Refining a nanobody against a Bacteroidota Fic family protein

A phenylalanine in a loop beside a cluster of helices marked the binding site on this Fic family protein from Bacteroidota. The starting nanobody met it with both framework and CDR side chains. Every structure and outcome below was predicted by computer, and none was checked by experiment.

Target: MITLIQAEKIHNILIDSFGGTKGIRDQGGLMSALSRPFQTFEGSDLYITVIEKAAALIESLINKHPFIDGNKRTGYVLMRLLLLDNGRALFQVSNQPL

Starting nanobody: QVQLVESGGGLVQAGGSLRLSCAASGITSSVSIMGWYRQAPGKERELVAGIEVDYDRTYYADSVKGRFTISRDNAKNTVYLQMNSLKPEDTAVYYCAAQDYYSSTPDYWGQGTQVTVSS

Predicted starting complex, target first:
């Protein structure tokens, strides 16, 4: 799961690189968006595949608009990070590249 | 304080329709899912339908798909369950429930409303 601290660091880097105003507009909305891919309901994951989790994450970040600026760009990067973390976990378990 | 108040239950003949309402108050920004559960005599409470508060995503038990529709009025913090083509096996106490995003099961429950479907 991407943490609040990781999301803010990525946002800050992206604002520094592409412009805009740094900051979290809605911290509750950010926490909710970061949690949504791993939300459970009736003891089961609402979003099962990594692709479903990634779609839920970016949809929530865009809809919640938790940063002052750069929500779409930050959302895209965080979505890509989520996909990479799942790939890294699978790689570590198998100890085989690709 | 989160409070959930159900209404709209009653007695209806098989094939009929009812609409349940759940008026919610004190809902915090942490609530991510609202839904309807039911408990028939001698059975465990089971999910009927759920809805994500901020998105158009709904979830249904297989036994009610195509017959029941969950919806939400964002302006009134009210969740509805439209129940069509009712069957005697739908007879139960129906509960409104709300769940925080960090939970895996409902955190808040209403008192329930009886639905009785006669043949």
């Amino acid at each position: 799961m991407i943490t609040l601290i990781q999301a803010e660091k990525i946002h800050n880097i992206l604002i520094d690189s592409f412009g805009g105003t740094k900051g979290i507009r809605d911290q509750g909305g950010l926490m909710s968006a970061l949690s949504r891919p791993f939300q459970t309901f009736e003891g089961s994951d609402l979003y099962i595949t990594v692709i479903e989790k990634a779609a839920a994450l970016i949809e929530s970040l865009i809809n919640k608009h938790p940063f002052i600026d750069g929500n779409k760009r930050t959302g895209y990067v965080l979505m890509r990070l989520l996909l990479l973390d799942n790939g890294r976990a699978l790689f570590q378990v198998s100890n085989q590249p690709l | 304080q989160v409070q959930l108040v159900e209404s709209g239950g009653g007695l209806v003949q098989a094939g009929g329709s009812l609409r349940l309402s759940c008026a919610a108050s004190g809902i915090t920004s942490s609530v991510s899912i609202m839904g309807w559960y039911r408990q028939a005599p001698g059975k465990e409470r089971e999910l009927v339908a759920g809805i994500e508060v901020d998105y158009d995503r709904t979830y249904y038990a297989d036994s009610v798909k195509g017959r029941f529709t969950i919806s939400r009025d964002n302006a009134k913090n009210t969740v509805y369950l439209q129940m069509n083509s009712l069957k005697p096996e739908d007879t139960a106490v129906y509960y409104c429930a709300a769940q925080d995003y960090y939970s895996s099961t409902p955190d808040y429950w209403g008192q329930g409303t009886q639905v009785t479907v006669s043949s």

Numbering runs sequentially along each chain, without an antibody scheme. Each variant was built on the best design so far, called the parent sequence, and compared with it. All swaps were in the binder.

1. S104→F replaced a CDR3 serine that grazed the target loop from T40 to G43. The swap was predicted to weaken binding and was dropped. Phenylalanine rested against target T40, but a bulky nonpolar ring may have suited this loop poorly.

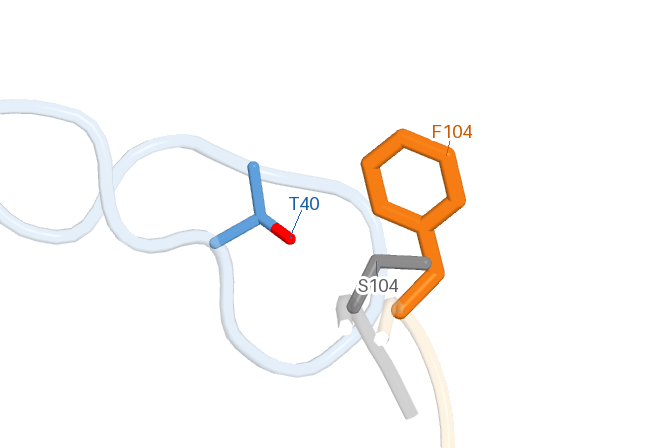
S104→F beside target T40, with the old side chain gray, the new one orange and target residues blue. Only one of the repeated predictions is pictured each time, with dashes for its possible hydrogen bonds; some don't hold up in repeat predictions, and the text doesn't count them.

2. Y55→A and S104→E came together. In CDR2, Y55 had lain against target R36, E59, S60 and N63, hydrogen-bonding to S60. This form was predicted to grip less tightly and was discarded. It could not be placed reliably, leaving the cause unclear.

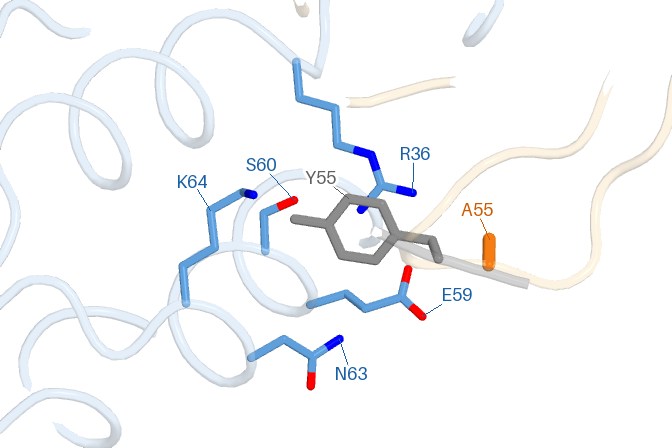
Y55→A among target R36, E59, S60, N63 and K64.

3. E52→K and Y59→R altered CDR2, where E52 had a salt bridge to target R36 and a hydrogen bond to Y47, and Y59 covered target F41 and L46. Predicted affinity fell sharply, so the parent sequence stayed. No dependable pose emerged, though lysine might have repelled R36.

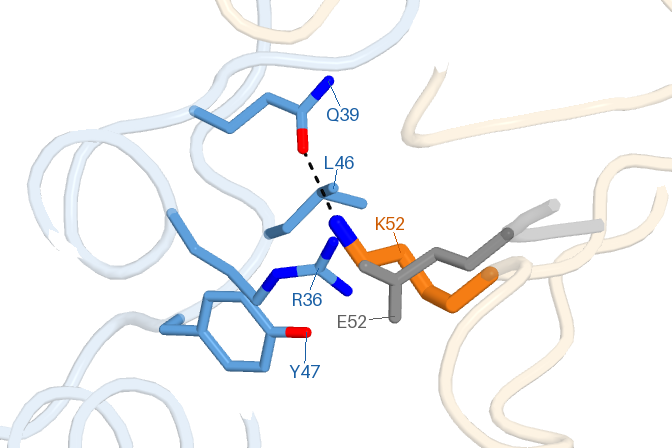
E52→K near target R36, Q39, L46 and Y47.

4. S32→V, D54→N, S103→L and S104→L spanned all three CDRs. Binder S32 had hydrogen-bonded to target Q39, D54 had paired with target K64, and both CDR3 serines had brushed target T40. The set strongly disfavored modelled binding and was dropped. With the placement uncertain, no single swap could be blamed.

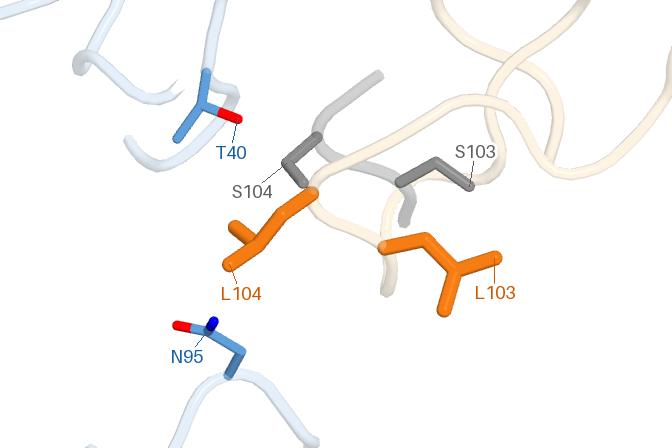
S104→L and S103→L with target T40 and N95.

5. Next came E52→Q, D54→Q, Y59→V and Y101→L. The acids had paired with target R36 and K64, Y59 had covered target F41 and L46, and Y101 had lain along target M31, S32 and S35. The prediction was much weaker binding, and none was kept. The pose was unresolved, but neutralizing both acids plausibly contributed.

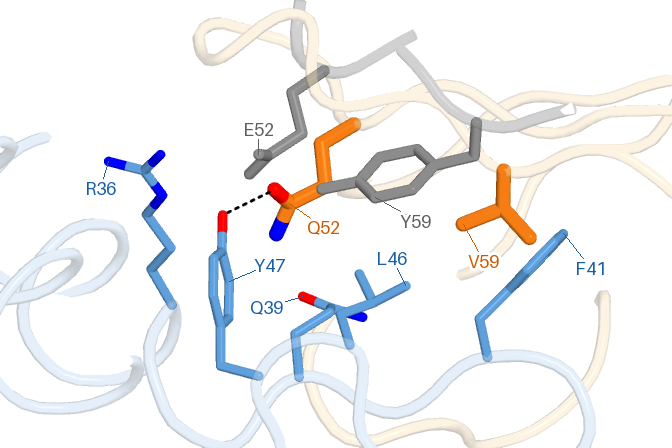
E52→Q and Y59→V near target R36, F41, L46 and Y47.

6. S29→Q and S32→V in CDR1 joined D100→N and Y102→S in CDR3. Binder S32 had hydrogen-bonded to target Q39 and D100 had grazed it, while the other two lacked steady contacts. The computed consequence was stronger binding, and all four entered the parent sequence. The longer Q29 reached target G28 and G29 and hydrogen-bonded to K64. V32 leaned on target Q39, which gained a hydrogen bond from the binder's S103 backbone. These contacts may have explained the gain, but no swap was isolated.

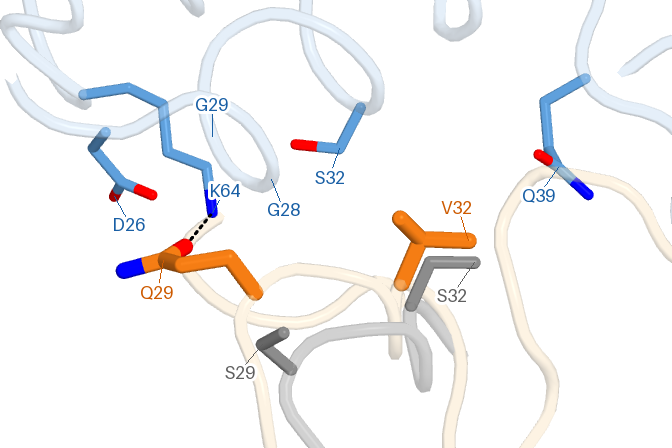
S29→Q and S32→V with target D26, G28, G29, S32, Q39 and K64.

7. I33→L, D54→T, R57→E and Y101→M replaced residues that met, respectively, target Q39 and F41, K64, Y47, and the helix around M31. The set was predicted to weaken binding greatly and was rejected. Its pose was uncertain, with loss of the K64 salt bridge one possible cause.

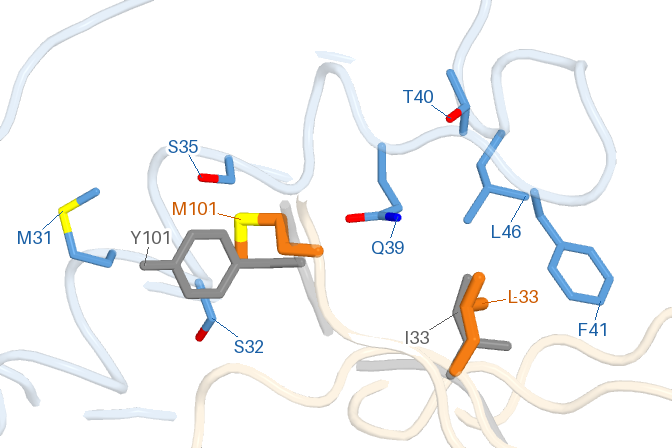
Y101→M and I33→L, laid onto the earlier design's pose, near target M31, S32, S35, Q39 and F41.

8. V32→N and Y55→F changed the valine against target Q39 and the tyrosine hydrogen-bonded to target S60. This form was expected to grip far less tightly and was set aside. No trustworthy pose showed why.

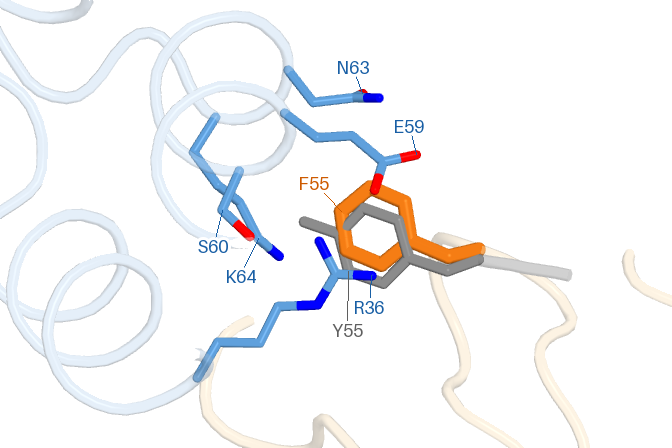
Y55→F among target R36, E59, S60, N63 and K64.

9. R57→K exchanged a CDR2 arginine lying against target Y47. Predicted affinity was about the same, and the parent sequence stood. Lysine kept that contact, suggesting that either long, basic side chain could serve.

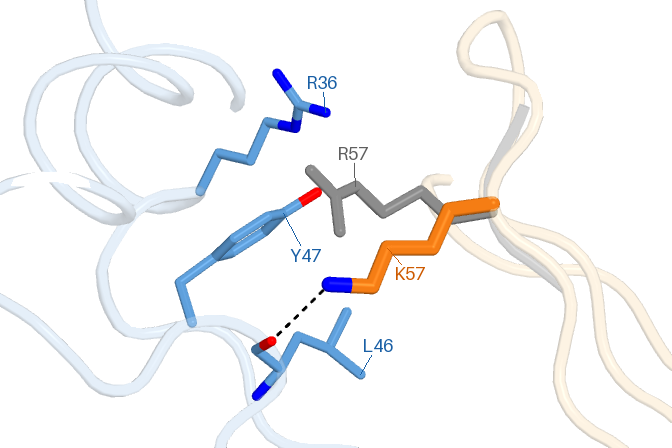
R57→K near target R36, L46 and Y47.

10. Y55→F, now alone, removed the hydroxyl bonded to target S60. Its influence on modelled binding was roughly neutral, and it was not adopted. The ring still lay against target R36, E59 and S60 and also met N63. The hydroxyl therefore seemed dispensable, implicating V32→N, alone or in combination, in variant 8.

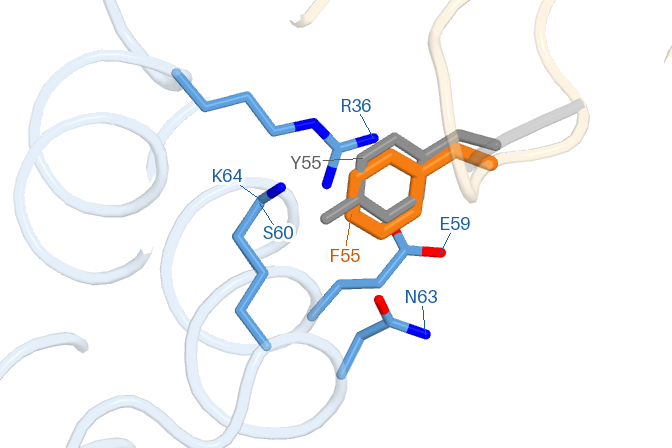
Y55→F beside target R36, E59, S60, N63 and K64.

11. E52→D and Y59→K shortened the partner of target R36 and replaced the ring over target F41 and L46. The prediction was a steep loss of binding, so both were dropped. D52 retained the salt bridge and the hydrogen bond to target Y47. K59 still touched target F41 and hydrogen-bonded to its backbone and to S44, but left L46. Elsewhere, binder Q29 lost contact with target G28 and G29. Lost aromatic cover or a shift around the shorter acid could have been responsible.

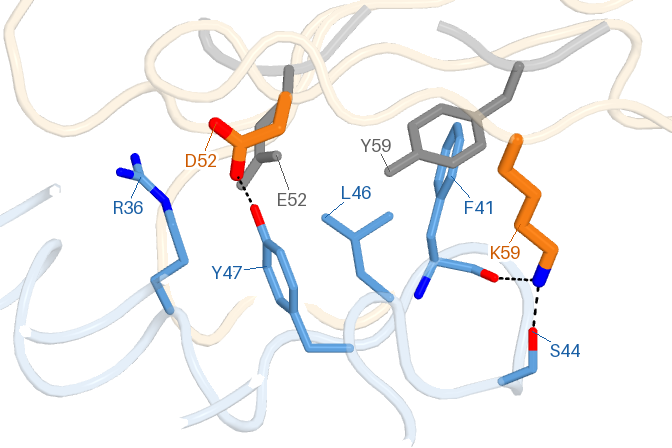
E52→D and Y59→K with target R36, F41, S44, L46 and Y47.

12. Y101→M alone replaced the ring along target M31, S32 and S35. The computed consequence was stronger binding, giving a new parent sequence. Methionine kept the M31 and S32 contacts, while binder Q29 gained a hydrogen bond to target D26 and the binder's S102 backbone gained one to target Q39. The flexible side chain may have let neighboring loops settle.

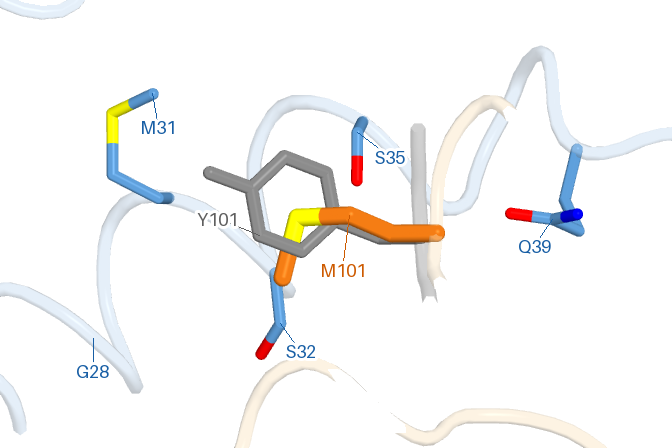
Y101→M near target G28, M31, S32, S35 and Q39.

13. Q29→Y, Y55→L, R57→Y and S102→P came together. Q29 had hydrogen-bonded to target D26, Y55 to target S60 and the S102 backbone to target Q39, while R57 had rested on target Y47. The set was predicted to weaken binding greatly and was discarded. The pose was unreliable, though proline's lack of a backbone NH and the loss of glutamine's amide were possible factors.

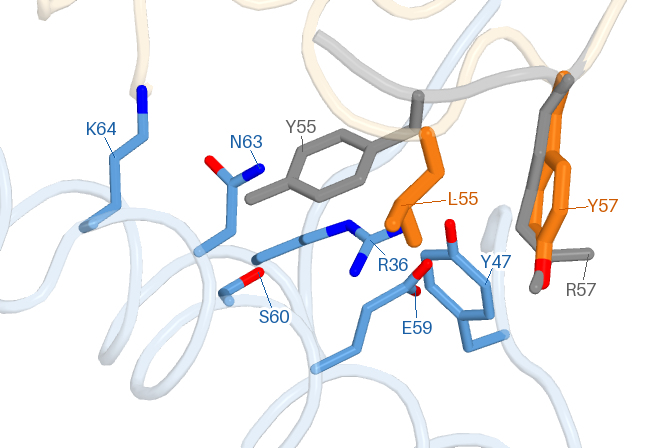
Y55→L and R57→Y, laid onto the earlier design's pose, near target R36, Y47, E59, S60 and K64.

14. Y55→G removed the ring against target R36, E59, S60 and N63, while M101→Y restored the tyrosine beside target M31 and S32. This form was predicted to grip more tightly and became the parent sequence. G55 made only glancing contact, Y101 regained target S35, and binder Q29 added backbone-mediated hydrogen bonds with target S32 and K64. Only G55 distinguished this design from variant 6, which it also surpassed, so glycine appeared beneficial. Its flexibility may have helped neighboring binder D54 nestle against target S60.

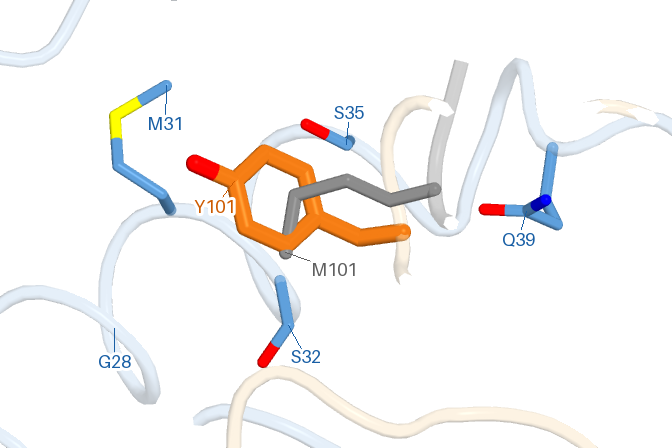
M101→Y near target G28, M31, S32, S35 and Q39.

15. S104→G removed a serine that by now hydrogen-bonded to target T40 and, backbone to backbone, to E42. Predicted affinity diminished, and serine stayed. Glycine only skimmed the loop, and binder V32 lost its contact with target Q39. Together with variant 1, this suggested a need for a small polar side chain.

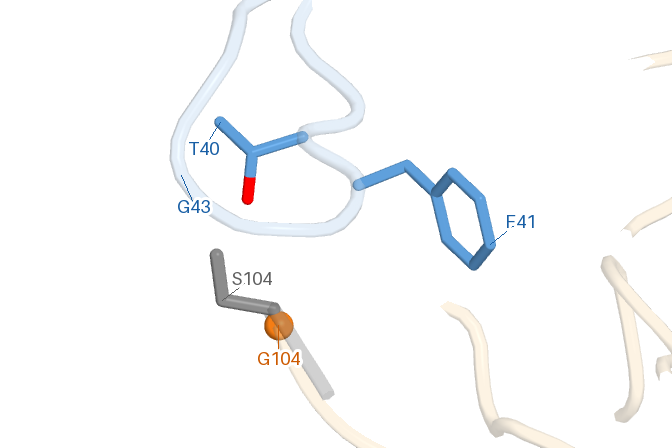
S104→G beside target T40, F41 and G43.

16. G50→R and D54→E changed CDR2. G50 had grazed target F41, and D54 had hydrogen bonds with target R36 and S60 and a salt bridge to K64. The pair strongly disfavored modelled binding and was rejected. R50 met target F41, and E54 kept the acid's partners and added N63, but binder Q29 lost its bond to target D26 and rearranged at K64. The larger side chains may have nudged the binder out of position.

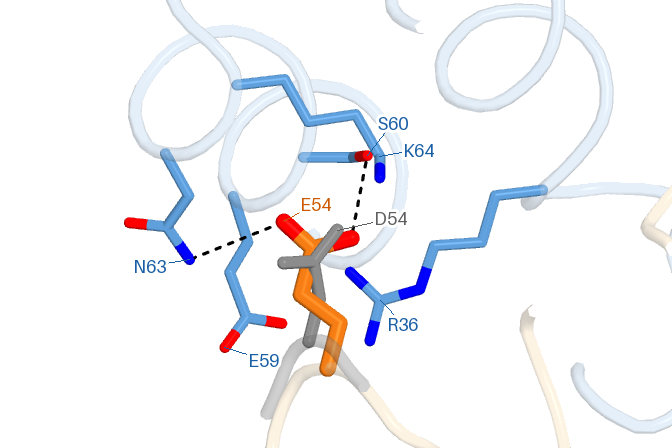
D54→E among target R36, E59, S60, N63 and K64.

Variant 14 was the best overall, predicted to bind far better than the start, with a confidently modelled interface. It carried S29→Q, S32→V, Y55→G, D100→N and Y102→S.

Final nanobody: QVQLVESGGGLVQAGGSLRLSCAASGITQSVVIMGWYRQAPGKERELVAGIEVDGDRTYYADSVKGRFTISRDNAKNTVYLQMNSLKPEDTAVYYCAAQNYSSSTPDYWGQGTQVTVSS

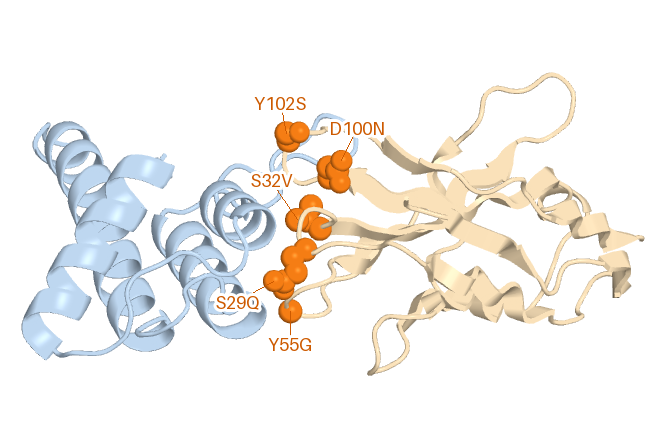
The final complex, with the target pale blue, the binder pale orange and side chains that differ from the start as orange spheres.

The predictions favored hydrophobic cover for target F41, supplied by binder I33, L47 and Y59, and acids at binder positions 52 and 54 facing target R36 and K64. Around this core, binder Q29 bridged target D26 and K64, V32 met target Q39, and Y37, Q99, S103 and S104 hydrogen-bonded to the target's Q39–E42 stretch. In the binder, position 57 accepted arginine or lysine, position 101 accepted tyrosine or methionine, and glycine was favored at 55. The predictions argued against replacing S104 with either a bulky ring or glycine. They also discouraged changing E52, D54 or Y59, or enlarging G50, although those positions were only tested alongside other swaps.